A minibinder against a bacterial RelE/ParE family toxin

The target was a bacterial RelE/ParE family toxin from a type II toxin-antitoxin system: MKVLWHGEARAEANAATAFYNEKQPGLAQRFLDDLEEALRRIRRHPQAYRQMDGEIRKCRVAHFPYGVIYRVRPDFIEVIAVMHLRRSPGYWEQRA

The starting design was a minibinder of 75 residues: QSPGYIFSFDPETGSASMIPDHSMPEREMLRAARRFFRAAVREARRRGLSPSAIRRIKRRARKVRRRIRERYAEQ

Modelled complex:
């Protein structure tokens, strides 16, 4: 199943990698590896993760305080946000 | 403005990677990956990183290109 990204979600992921590059050598790479694993889990089991609001779901990025906010469409998975877990949920609702 | 892919490059270690998505046709994503990894190699050389760091970047580039082809072949 294809995965399509909102531009703002992609920007959030890229901001996270830039942040981790500044913190410790190799940390951004670990974040990307765990993000890619989260996306793989979503693709294998799109409806396995917790429903937040309506059809919107969240899959945690392992070892990092981020979650992938997504929705299952008939032909693809829609990534709405890569959200830092200390933010209030819902700020991404306008992206729908 | 923002590139149509997710990426990281650490100029201190030479670690480089990208996560492709279906935001563009496969050939365009392969070109974007080529450009990204060429830039990573150029910066690693400019910084004087070891030959082994350069080899790691190139190995990652091959992995990413393979992943792009696999993802675009999925239905």
């Amino acid at each position: 199943m294809k995965v399509l990204w909102h531009g703002e979600a992609r920007a959030e992921a890229n901001a996270a990698t830039a942040f981790y590059n500044e913190k410790q050598p190799g940390l951004a790479q670990r974040f990307l590896d765990d993000l890619e694993e989260a996306l793989r889990r979503i693709r294998r089991h799109p409806q396995a993760y917790r429903q937040m609001d309506g059809e919107i779901r969240k899959c945690r990025v392992a070892h990092f305080p981020y979650g992938v906010i997504y929705r299952v469409r008939p032909d693809f998975i829609e990534v709405i946000a890569v959200m830092h877990l200390r933010r209030s949920p819902g700020y991404w609702e306008q992206r729908a | 403005q923002s590139p149509g892919y997710i990426f990281s490059f650490d100029p201190e270690t030479g670690s480089a990677s990208m996560i492709p998505d279906h935001s563009m046709p496969e050939r365009e994503m392969l070109r974007a990956a080529r450009r990204f990894f060429r830039a990573a190699v150029r910066e690693a050389r400019r910084r004087g990183l070891s030959p082994s760091a350069i080899r790691r970047i190139k190995r990652r580039a091959r992995k990413v290109r393979r992943r792009i082809r696999e993802r675009y072949a999925e239905q």

Nothing was tested at the bench: the structures and all changes in binding were a model's predictions.

The site ran from the toxin's N-terminal strand across its helices. Binder I6 lay against target W5, R10 and A13, binder S8 against target T17, A28 and L32, and binder I19 against target L32, L35 and E36. The backbone of binder Y5, F7 and F9 made hydrogen bonds along target N14, T17 and N21. From the binder's second helix, R67 and R71 formed salt bridges with target E36.

Round 1 introduced Y5Q, D10V, D21V and H22S, and the modelled interaction became much weaker. Binder D10 had hydrogen-bonded to the backbone of target G26, and binder D21 had paired with target R10. Valine's side chain can do neither, a possible cause, although the variant could not be placed reliably.

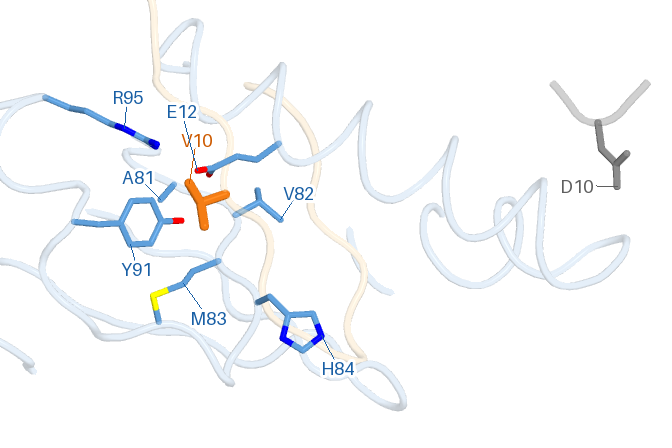
D10V laid onto the earlier pose near target E12, M83 and H84, with the old side chain gray, the new one orange and target residues blue. Dashes in these pictures mark polar contacts in a single prediction; only those that persist from model to model count as bonds in the text.

Round 2 applied S8R, F9V and D21P to the starting design and greatly weakened the modelled interaction. No dependable pose emerged. A long, charged arginine probably suited target A28 and L32 poorly, while proline removed the charge that had engaged target R10.

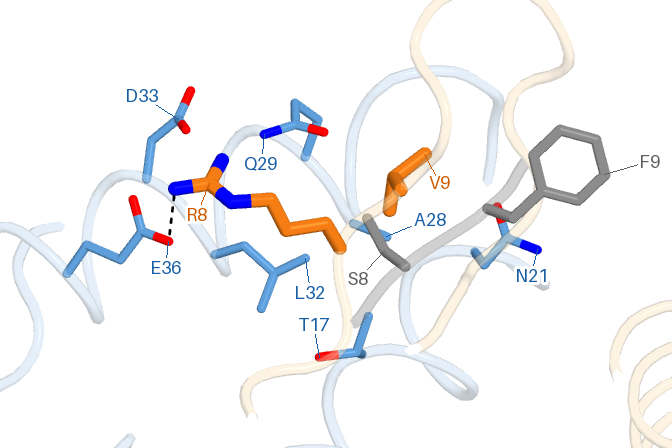
S8R and F9V with target T17, N21, A28 and L32.

With I19W, R67N and E74M in round 3, the modelled interaction was again far weaker, and its geometry uncertain. Tryptophan may have been too bulky for isoleucine's place against target L32 and L35, and asparagine could not keep the salt bridge to target E36.

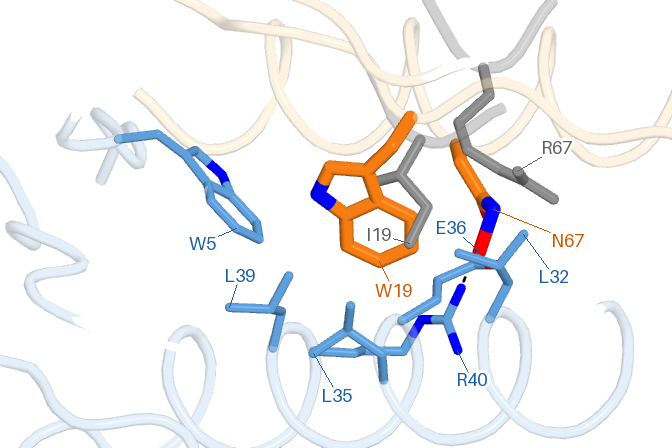
I19W and R67N with target L32, L35, E36 and R40.

S2V, G4D, D10F and S17V, in round 4, weakened the modelled interaction sharply. Of the replaced residues, only D10 had made a substantial contact, its bond to target G26. With no trustworthy pose, the contacts left the size of the loss unexplained.

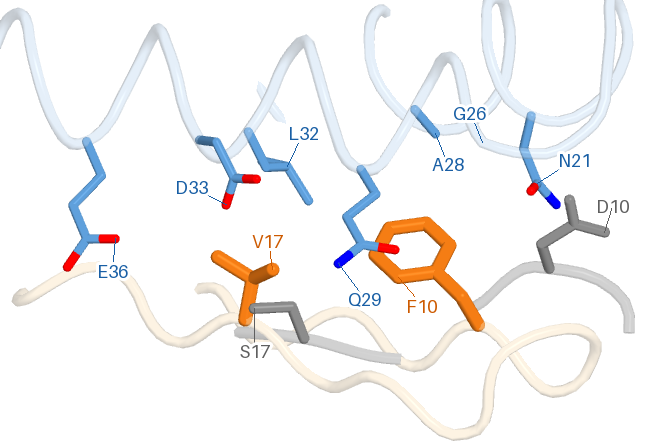
D10F and S17V with target N21, G26, Q29 and L32.

Round 5 combined S8D, F9S, S17N and H22E, giving a much weaker modelled interaction and no settled placement. Aspartate at binder position 8 would have brought a charge against nonpolar target A28 and L32, where shedding its water would probably be costly.

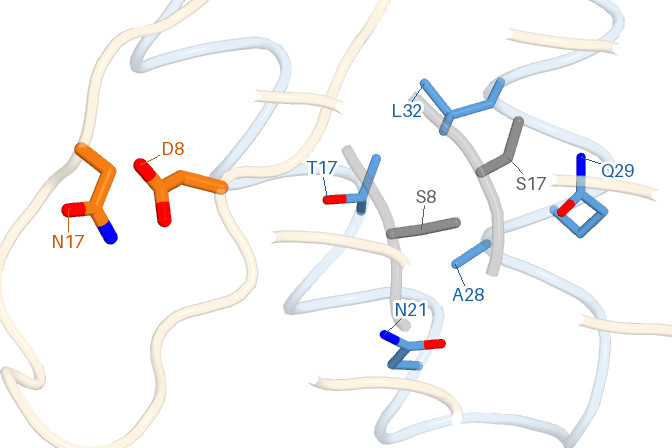
S8D and S17N laid onto the earlier pose, with target A28, Q29 and L32.

After G4L, I6V and H22W in round 6, the modelled interaction was far weaker, so the starting design remained the running best. Valine shortened the side chain resting on target W5, and tryptophan enlarged the one beside target K2. Either could have spoiled the fit, but the pose was too uncertain to tell.

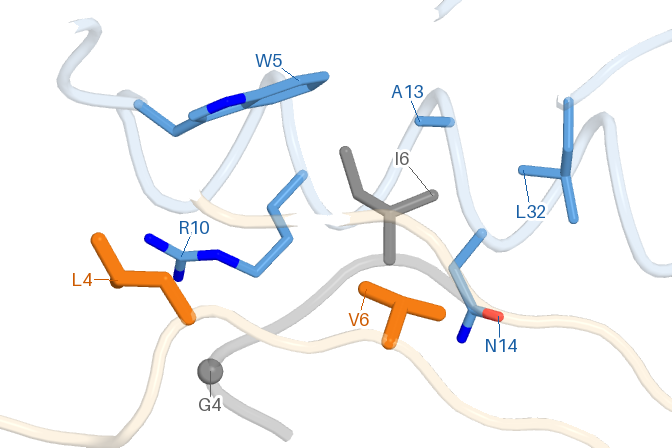
I6V and G4L with target W5, R10 and A13.

Round 7 brought D10N, S15E and R71E, and the modelled interaction became much stronger. Binder E15 took over the hydrogen bond to the backbone of target G26, leaving binder N10 only grazing target N21. Position 71 still lay against target R43 but no longer shared its charge, a relief that may have outweighed trading a salt bridge with target E36 for repulsion.

Elsewhere, binder S8 gained a hydrogen bond to target N21, binder H22 settled against target V3, and binder R60 paired with target D33, while binder Y5 lost its bond to target N14. No mutation could be credited alone, and all three passed into the new running best.

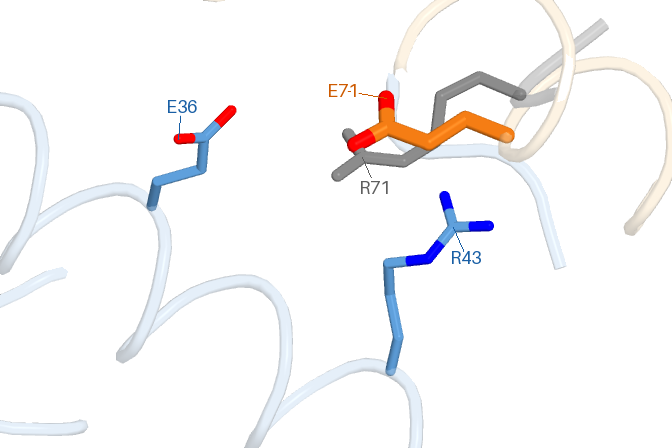
R71E with target E36 and R43.

F7A, E15D and H22Y followed in round 8 and weakened the modelled interaction. Aspartate kept the bond to target G26, but position 7 lost its hold on target N14 and T17. Binder H22 had hydrogen-bonded to target V3, whereas tyrosine turned to target E36 and R43. These new contacts apparently did not make up for the losses.

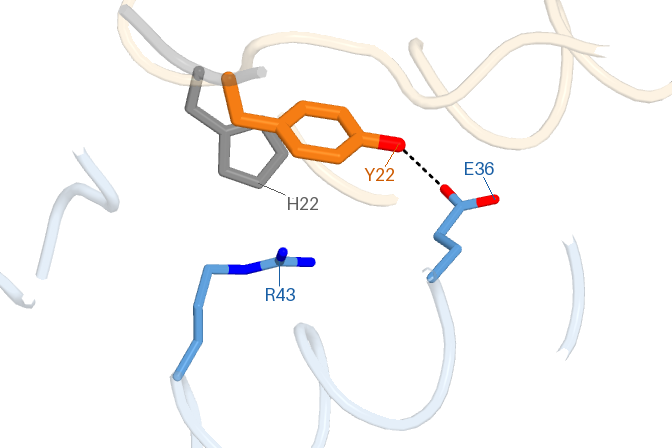
H22Y with target E36 and R43, the old binder laid onto the new pose.

In round 9, G4N, Y5A, S8F and S17T made the modelled interaction stronger. Binder F8 gave up serine's hydrogen bond but spread its ring across target T17, N21, A28 and L32. The new threonine rested on target Q29 and L32, which serine had only brushed. Binder N4 met target R10 and binder N10 bonded to target N21, although contacts with target A13 and N14 were lost.

Fuller burial of the nonpolar surface around target L32 was a plausible reason, though no mutation was tested alone. All four were carried forward in the running best.

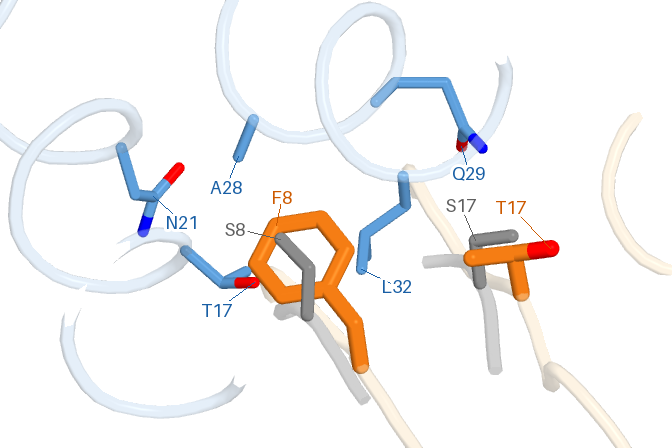
S8F and S17T with target T17, N21, A28, Q29 and L32.

Round 10 tried H22F, R67D and E71D, and the modelled interaction weakened. Phenylalanine left target K2 and V3 for R43, abandoning histidine's bonds to the strand much as tyrosine had. Both aspartates paired with target R40, but both also sat near the like charge of target E36, whose salt bridge to binder R67 was gone.

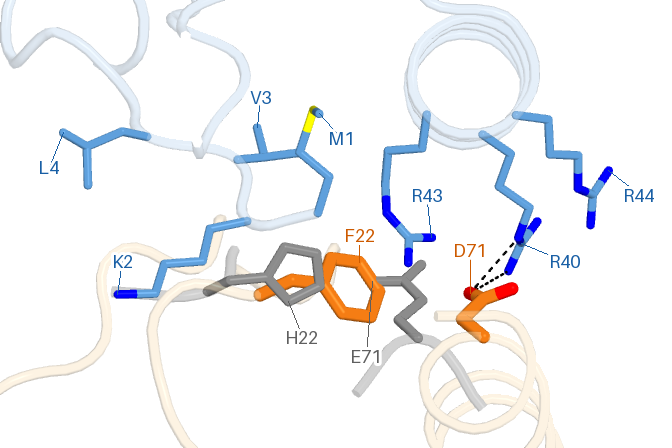
H22F and E71D with target K2, V3, R40 and R43.

M18N, D21L and E74D left the modelled interaction far weaker in round 11, with no credible pose. Binder D21 had rested on target W5, and binder E74 had paired with target R43. Leucine may have disturbed the loop, and the shorter aspartate may have fallen short of its partner.

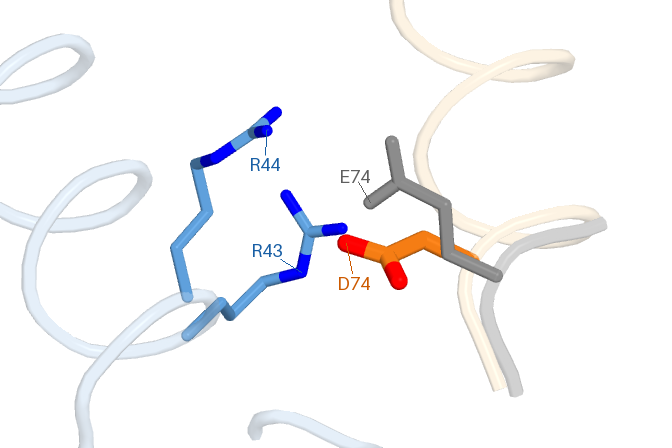
E74D laid onto the earlier pose, with target R43 and R44.

Round 12 made F8L, S23V, R67Y and Q75E, which weakened the modelled interaction greatly. The binder's placement was unresolved, but leucine offered less surface than the ring lying over target A28 and L32, and tyrosine lacked the charge to pair with target E36. Both could have contributed.

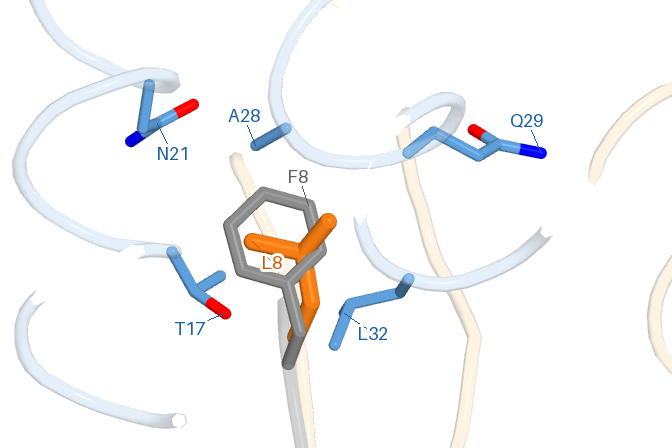
F8L with target T17, N21, A28 and L32.

When round 13 introduced I6M, E15V, H22V and R60Q, the modelled interaction became much weaker. No reliable structure showed why, though the mutations removed the side chains that had bonded to target G26, V3 and D33, and reshaped the one on target W5.

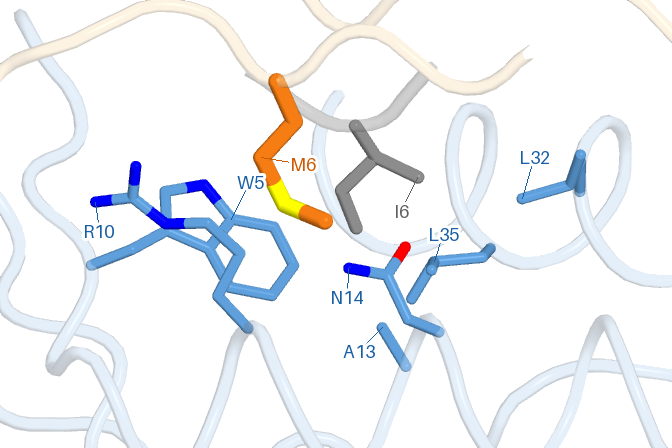
I6M with target W5, R10 and A13.

I6S, D21L and R60P, in round 14, produced a far weaker modelled interaction and a doubtful pose. Both binder residues resting on target W5 had changed. Proline also removed the partner of target D33 and may have distorted the binder's helix.

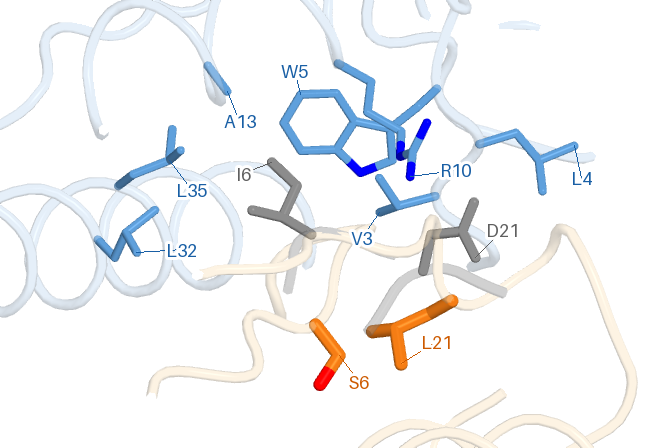
I6S and D21L laid onto the earlier pose, with target W5, R10 and A13.

Round 15 combined I6G, F8V, D21E and R60I, and the modelled interaction weakened steeply, leaving no clear binding arrangement. Glycine and valine probably stripped away much of the cover over target W5 and L32, while isoleucine could not pair with target D33.

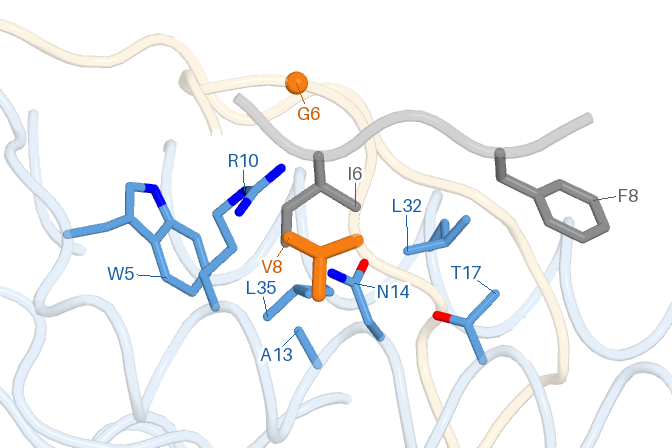
F8V and I6G laid onto the earlier pose, with target W5, T17 and L32.

With N4Y, F8Y and E71K in round 16, the modelled interaction was much weaker. Binder Y8 kept phenylalanine's contacts and added a hydrogen bond to target N21. However, binder Y4 hardly reached target R10, and lysine lay against target R43 without glutamate's salt bridge. Charge reversal was a plausible cause, though a cost from burying the new hydroxyl could not be excluded.

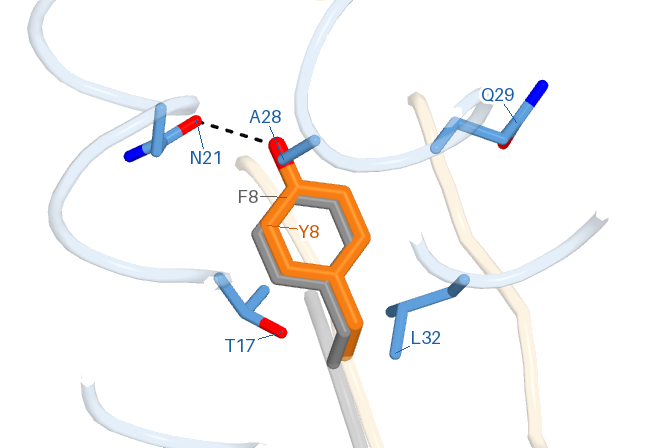
F8Y with target T17, N21, A28 and L32.

Round 17 tried F7M, F8Y, D21P and E71K, again weakening the modelled interaction greatly. Binder Y8 bonded to target N21, and lysine now paired with target E36, but proline lost touch with target W5 and binder I19 slipped off target L32. Because F8Y and E71K always appeared together, their effects could not be separated.

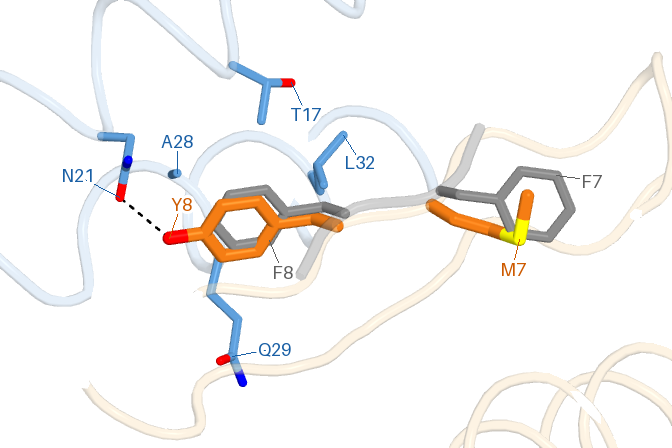
F8Y and F7M with target T17, N21, A28 and L32.

The best design overall came from round 9 and carried G4N, Y5A, S8F, D10N, S15E, S17T and R71E. Its modelled interaction was much stronger than that of the starting design, and its interface was predicted with confidence.

Its sequence was: QSPNAIFFFNPETGEATMIPDHSMPEREMLRAARRFFRAAVREARRRGLSPSAIRRIKRRARKVRRRIREEYAEQ

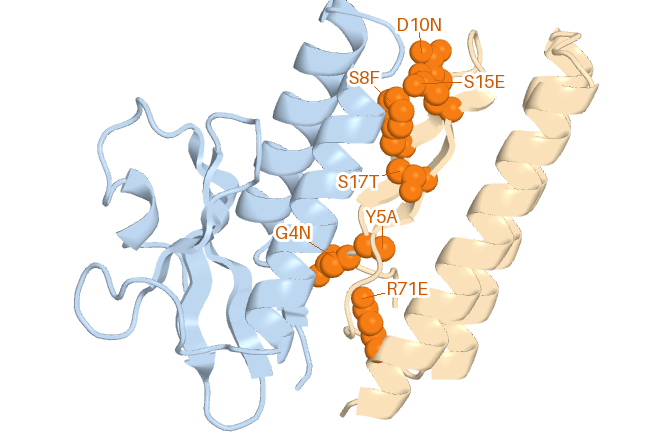
The whole final complex, with the target pale blue, the binder pale orange and side chains that differ from the start as orange spheres.

The predictions favored a largely nonpolar center on the binder's strands: I6 on target W5, F8 over target A28 and L32, and binder T17 and I19 around that same leucine. Around it they favored hydrogen-bonding side chains, with binder N10, E15 and H22 engaging target N21, G26 and V3 respectively, and an aspartate kept at binder position 21. On the helix they favored complementary charge, with binder R60 and R67 facing target D33 and E36, and binder E71 and E74 facing target R43.

Since every round changed several residues, the warnings apply to combinations. The predictions disfavored designs that shrank binder I6, put a charged or aliphatic side chain at position 8, replaced D21 or H22, removed R60 or R67, or returned a positive charge to position 71.